Interviewer: The target is a bacterial ribose 5-phosphate isomerase B, or possibly one domain of it, and the binder is a 77-residue minibinder.

Target sequence: MIVALACDHAGFYYKESIRKALLERGVSVQDFGAHSEEPVDYPDIVRPAAEAVARNDCQRGIIVGGSGNEAIVANRIRGIRCAVVWNLRTAELSMAHGNCNMIAIGQRMMTETDALAIVDHWLAATFAGGRHQRRIDKIDV

Starting binder: GSSSSEEKEAKEERRGDLLIEAVYLNGKLFAVHVFNRKTNFAAAIRAKEDPASLFSPDDFERILEEAIRKLEEVEKQ

Co-folded model of the target and the binder:
């Protein structure tokens, strides 16, 4: 499994921590940046990452910004389901109900420990299928 | 706070386009992370969580070679 990572300058430190945590789980990463705290326009980074997930070059993607609004860009890409997540419950349900192949985290909205726990919970969650699949099938019509 | 596994240390080096991080737990090698700054892919080789399964520090070059092979595999996808 390869996970795409993307952040703007506001999400840089948590994205770096998440990359290390993914590697410690044995998960490989394609890191689209940003690679510093220098200001960037987040669509320039998020879009290529979301496209890689849509092509299945990466199986999942994680976006880190200040608040998580960067999910807007990902959700414009056909085949992406990107959830804004801020606690373990939203992380679990993003996968269990939404089959979300991407999540967006706000670095300013939570602690680093919370962000790492959220990622772990989302990766561990299983899609429930059934009625949820039926609803998802209506998204890209 | 302190714990029985509290001495985590990381050593970094750069070899060309590769950024390499060796993670040590209590003086034993736990993981080698590799990041290719040209391709933006990262991969790692890690020991099992059991302390007795940690690598010797002397294994660094062997584990790095495994990490680079894994990185090359993911770059080909």
């Amino acid at each position: 499994m390869i996970v795409a990572l993307a952040c703007d300058h506001a999400g840089f430190y948590y994205k770096e921590s998440i990359r290390k945590a993914l590697l410690e789980r044995g998960v490989s990463v394609q890191d689209f940046g940003a690679h510093s705290e220098e200001p960037v326009d987040y669509p320039d980074i998020v879009r290529p990452a979301a496209e890689a997930v849509a092509r299945n070059d990466c199986q999942r993607g994680i976006i880190v910004g200040g608040s998580g609004n960067e999910a807007i860009v990902a959700n414009r890409i056909r085949g992406i389901r990107c959830a804004v997540v801020w606690n373990l419950r939203t992380a679990e349900l993003s996968m269990a109900h939404g089959n979300c192949n991407m999540i967006a985290i706000g670095q300013r909205m939570m602690t680093e420990t919370d962000a790492l726990a959220i990622v772990d919970h989302w990766l561990a969650a299983t899609f429930a299928g059934g009625r949820h699949q039926r609803r998802i099938d209506k998204i890209d019509v | 706070g302190s714990s029985s596994s509290e001495e985590k240390e990381a050593k970094e080096e750069r070899r060309g386009d590769l950024l390499i991080e060796a993670v040590y737990l209590n003086g034993k090698l736990f993981a080698v992370h590799v990041f290719n700054r040209k391709t933006n892919f990262a991969a790692a080789i890690r020991a099992k969580e059991d302390p007795a399964s940690l690598f010797s520090p002397d294994d660094f070059e062997r584990i790095l070679e495994e990490a680079i092979r894994k990185l090359e595999e993911v770059e080909k996808q």

What does the site look like?

Designer: On the target, a helix carrying R19, K20, L23, E24 and R25 leads through G26 into a strand running from S28 to D31, with I2 nearby. The binder pairs its fourth strand with that target strand, while its other strands face the target helix and its own helix reaches I2, G26 and S28. Every structure and binding effect here is computed, not measured.

Interviewer: True or false: the binder mutation A42→F is predicted to outperform the parent, our best design so far.

Designer: False, it should underperform by a wide margin. A42, on the fourth strand, rests against the target's L23 and shares a backbone hydrogen bond with V29. With phenylalanine, no reliable complex emerges. The ring is probably too large for a spot where the backbones come so close.

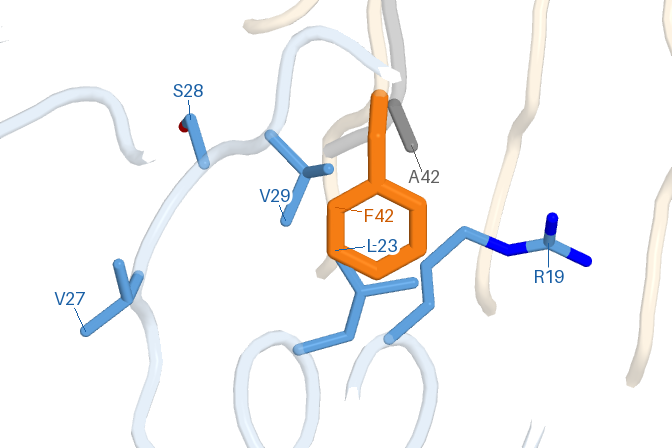
A42→F laid onto the parent's pose near the target's L23 and V29, with the old side chain gray, the new one orange and target residues blue. Each close-up shows one of several predicted models, with close polar atoms joined by dashes; a bond that most other predictions lack is treated as absent in the text.

Interviewer: Any binding benefit from V74→T?

Designer: None, it's a predicted liability. V74, on the binder's helix, touches the target's I2 and S28. Threonine keeps both and hydrogen-bonds to S28. Elsewhere, the binder's N40 gains packing against D31, while its R46 loses R25. The new bond may not repay putting a polar group beside the hydrophobic I2.

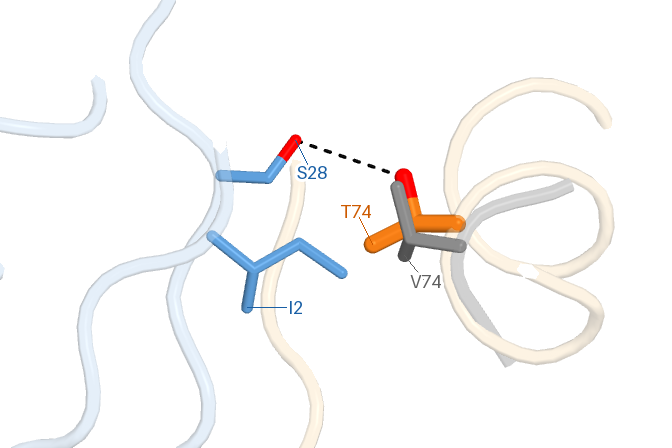
V74→T with the target's I2 and S28.

Interviewer: Where does A42→I stand relative to the parent?

Designer: Far behind in predicted binding. Alanine's fit against the target's L23 and V29 gives way to an uncertain placement of the binder. Isoleucine usually suits strands, so the likely problem is bulk, as with phenylalanine.

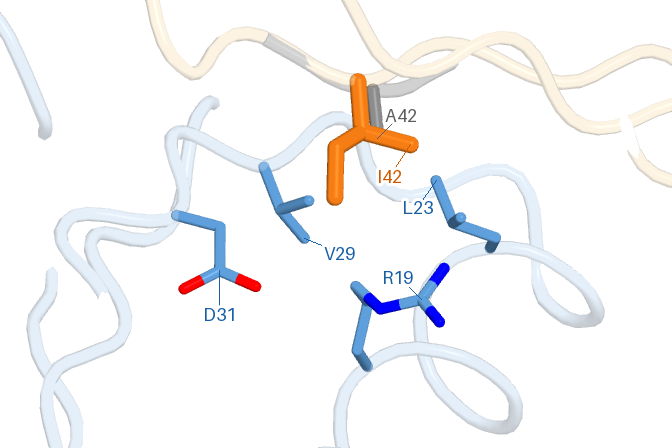
A42→I with the target's R19, L23, V29 and D31.

Interviewer: Does A43→Y improve binding?

Designer: No, it's a large predicted regression. A43, next along the fourth strand, only grazes the target's L23 and S28, and with tyrosine the binder has no dependable position. Light contact need not mean spare room: the ring may disturb either the interface or the binder's own fold.

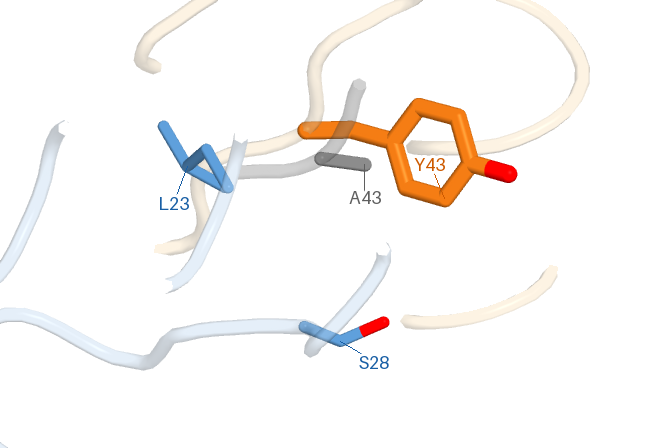
A43→Y with the target's L23 and S28.

Interviewer: Is the E21→K candidate a stronger or weaker binder than the parent?

Designer: Weaker, as modelled. E21, on the binder's second strand, forms a salt bridge with the target's K20. Lysine puts a positive charge beside that positive charge, presumably trading attraction for repulsion.

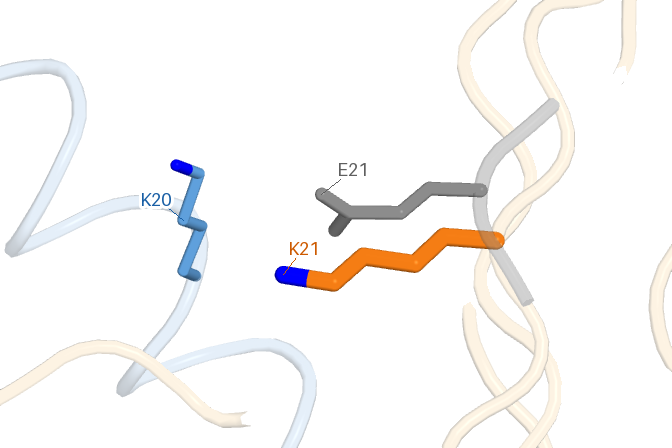
E21→K with the target's K20.

Interviewer: How does N40→R stack up against the parent?

Designer: It's predicted to fall behind. N40, on the fourth strand, shares a backbone hydrogen bond with the target's D31. Arginine keeps it and lies against D31 and F32. The binder's H33 also gains contact with K20, and its T39 a backbone hydrogen bond to Q30, but its K8 loses a salt bridge to E24. That loss may outweigh the additions.

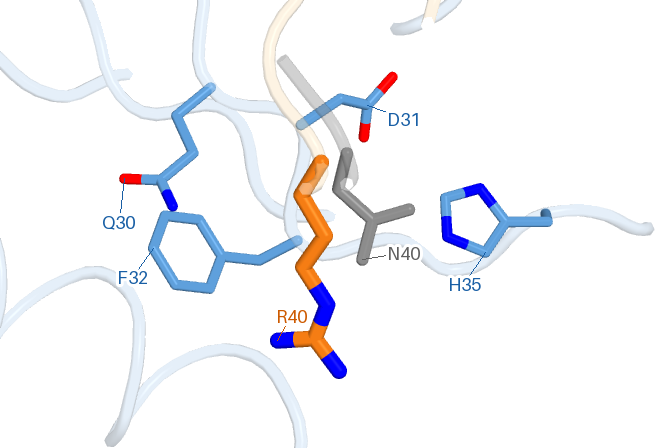
N40→R with the target's Q30, D31 and F32.

Interviewer: True or false: F41→M would outperform the parent.

Designer: False, it's expected to bind less well. F41, also on the fourth strand, lies against the target's Q30, and so does methionine. The contacts don't explain the drop, though a flexible chain may support Q30 less well than a flat ring.

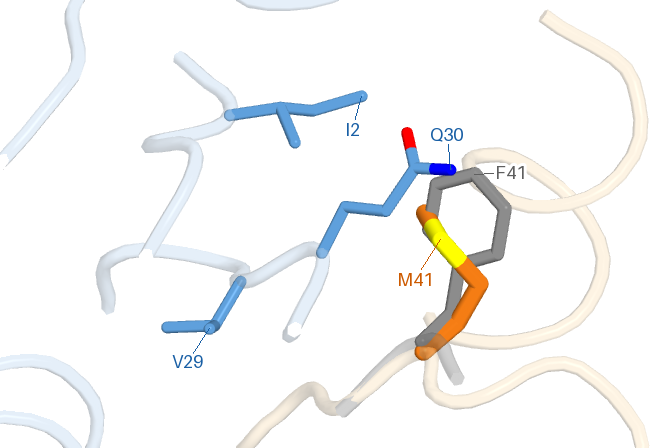
F41→M with the target's I2, V29 and Q30.

Interviewer: Any benefit from K70→E?

Designer: None, the prediction is weaker binding. From the binder's helix, K70 donates a hydrogen bond to the backbone of the target's G26. Glutamate is shorter, cannot ordinarily donate that bond, and merely brushes S28. A backbone carbonyl there appears to need a donor that can reach it.

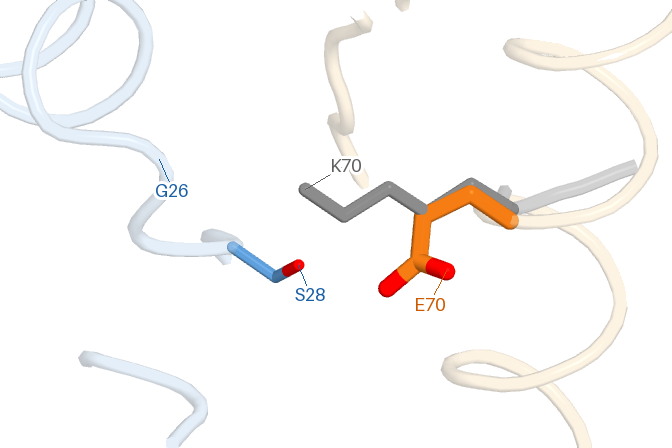
K70→E with the target's G26 and S28.

Interviewer: Where does K8→R stand relative to the parent?

Designer: About level in predicted binding, so lysine stays. K8, on the binder's first strand, forms a salt bridge with the target's E24, and arginine does the same. The positive charge seems to matter more than the group carrying it.

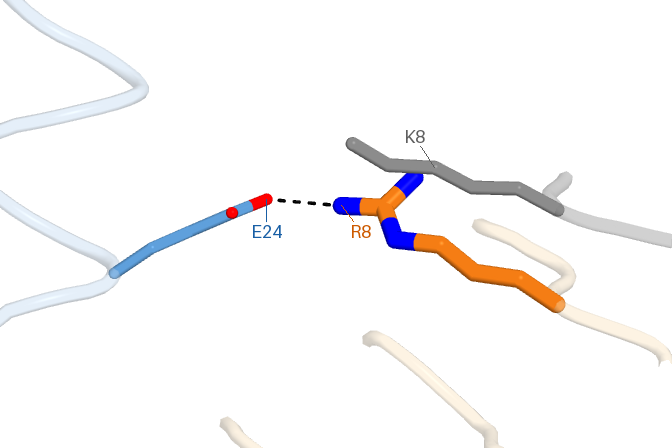
K8→R with the target's E24.

Interviewer: Does A43→M represent an improvement?

Designer: No, a severe regression is predicted. Alanine sits lightly by the target's L23 and S28, whereas methionine yields no trustworthy binding arrangement. Since a flexible chain fares as poorly as tyrosine's ring, I infer that this position needs to stay small.

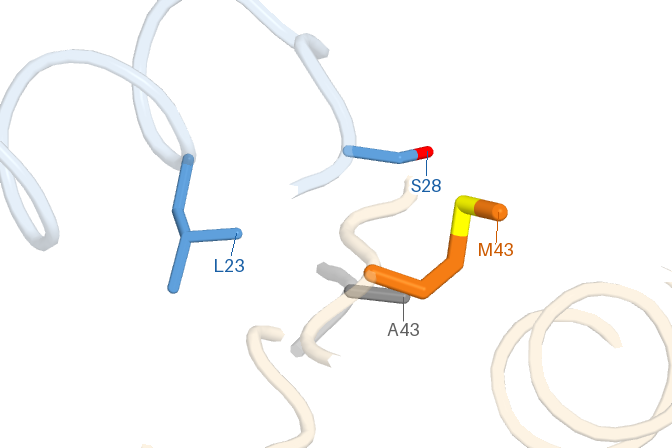
A43→M with the target's L23 and S28.

Interviewer: Is V74→L stronger or weaker than the parent?

Designer: Weaker, by prediction. Leucine still meets the target's I2 and S28, but the binder's K70 loses its hydrogen bond to G26. The longer side chain may nudge the binder's helix away. Taken with threonine, this suggests that both valine's size and its nonpolar character count.

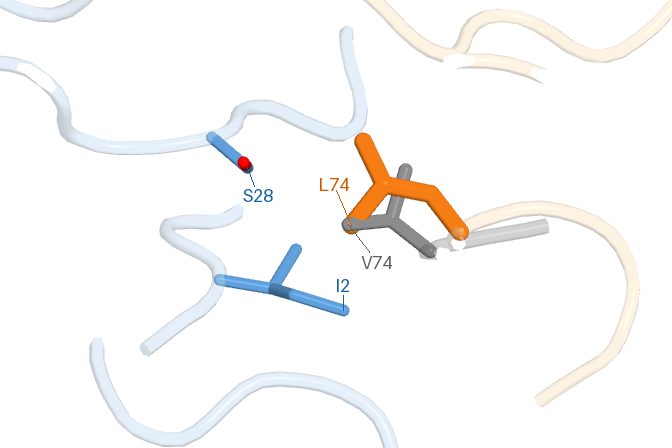
V74→L with the target's I2 and S28.

Interviewer: How does F41→L stack up?

Designer: Far behind the parent in computed binding. Phenylalanine's contact with the target's Q30 gives way to a complex with no settled geometry. Leucine is hydrophobic too, so hydrophobicity alone is apparently not enough.

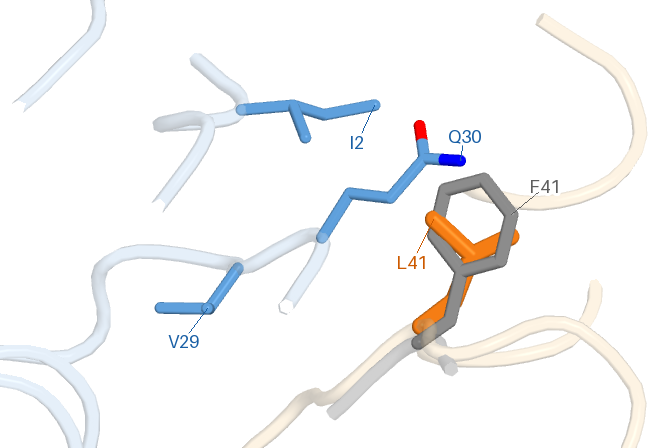
F41→L with the target's I2, V29 and Q30.

Interviewer: True or false: R46→P would outperform the parent.

Designer: True, and by a large predicted margin, so this candidate becomes the parent. R46, on the fourth strand, hydrogen-bonds to the backbone of the target's E24 and lies along E24 and R25. Proline gives up the bond and nestles against E24 and G26, where the target's helix ends. Its rigid ring may hold the binder's backbone in a suitable shape, and it removes a positive charge from beside R25. Both explanations are inferences.

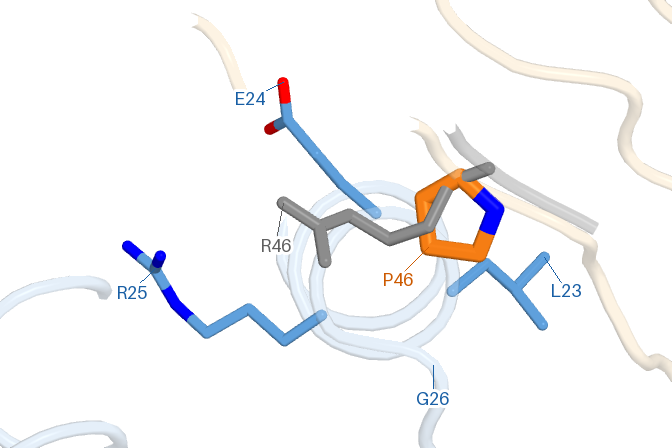
R46→P with the target's E24, R25 and G26.

Interviewer: Any binding benefit from H33→L?

Designer: Yes, a predicted benefit, and it joins P46 in the parent. H33, on the binder's third strand, contacts the target's K20 and L23 in the proline design. Leucine keeps both, while the binder's F35 gains contact with R19 and its F41 loses I2. A nonpolar side chain probably suits L23 and the hydrocarbon stem of K20 better than histidine's polar ring does.

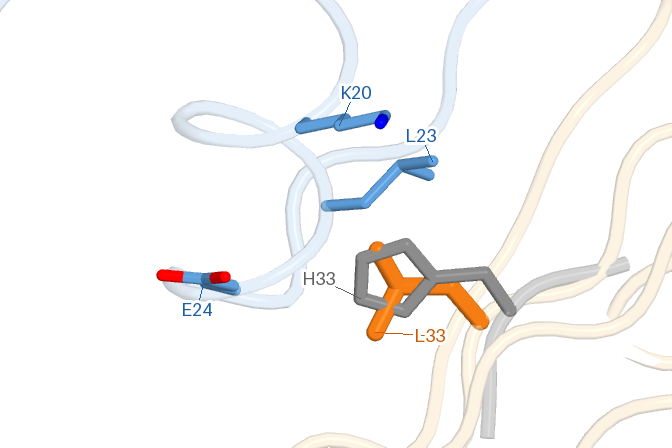
H33→L with the target's K20, L23 and E24.

Interviewer: Where does F41→I stand relative to this parent?

Designer: Far behind it, as modelled. Isoleucine still touches the target's Q30, but the binder's F35 loses R19. Methionine, leucine and isoleucine all fall short of their parents, which suggests that the aromatic ring matters, perhaps by bracing neighbouring binder residues as well as covering Q30.

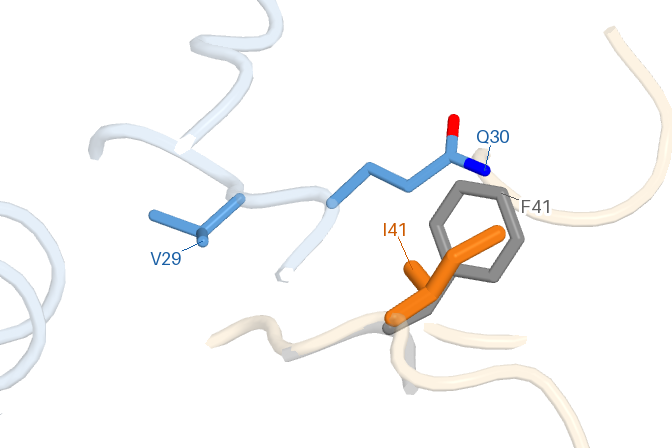
F41→I with the target's V29 and Q30.

Interviewer: Does F35→Y improve binding?

Designer: No, predicted binding is neither better nor worse, so phenylalanine stays. F35, on the third strand, lies against the target's R19, and tyrosine does too. The shared ring probably provides the contact, with little added by the hydroxyl.

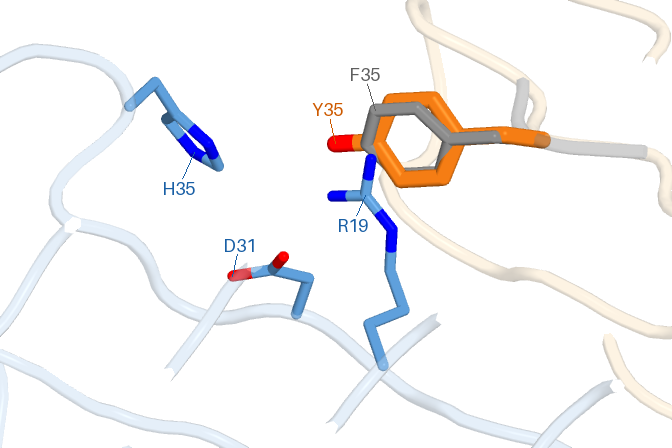
F35→Y with the target's R19, D31 and H35.

Interviewer: Which design comes out best overall?

Designer: The one carrying R46→P and H33→L. It is predicted to bind far better than the starting design, with a confidently modelled interface.

Final binder: GSSSSEEKEAKEERRGDLLIEAVYLNGKLFAVLVFNRKTNFAAAIPAKEDPASLFSPDDFERILEEAIRKLEEVEKQ

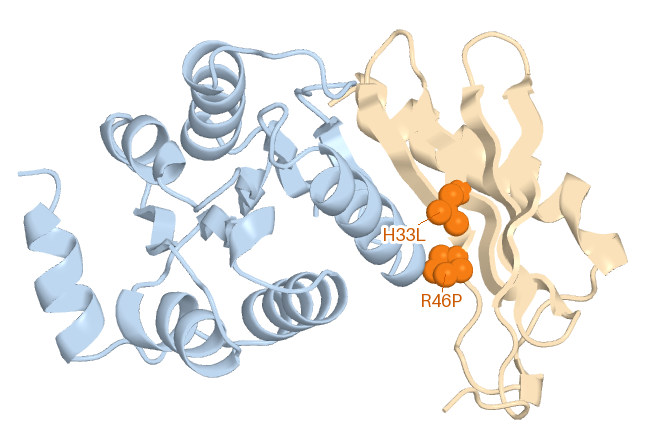
The whole final complex, with the target pale blue, the binder pale orange and the changed side chains at 33 and 46 as orange spheres.

Interviewer: So what does this target want from a binder?

Designer: The predictions favor close strand pairing, with the binder's N40 and A42 bonded backbone to backbone with the target's D31 and V29. Along that binder strand, they favor small alanines at 42 and 43, phenylalanine at 41 against Q30, and proline at 46 against E24 and G26.

Facing the target's helix, they favor leucine at 33 over K20 and L23, and phenylalanine or tyrosine at 35 against R19. The binder's A44 also touches L23, and its F30 touches E24, though neither is varied here. Charges should be complementary: glutamate at 21 for K20, and lysine or arginine at 8 for E24. On the binder's helix, lysine at 70 reaches the backbone of G26, and valine at 74 fits against I2.

The predictions argue against bulk at 42 or 43, an aliphatic replacement at 41, charge reversal at 21 or 70, arginine at 40, and a polar or larger residue at 74. Fit appears to count for more than added contacts: threonine at 74 gains a hydrogen bond yet is predicted to bind worse, while proline at 46 gives one up and is predicted to bind far better.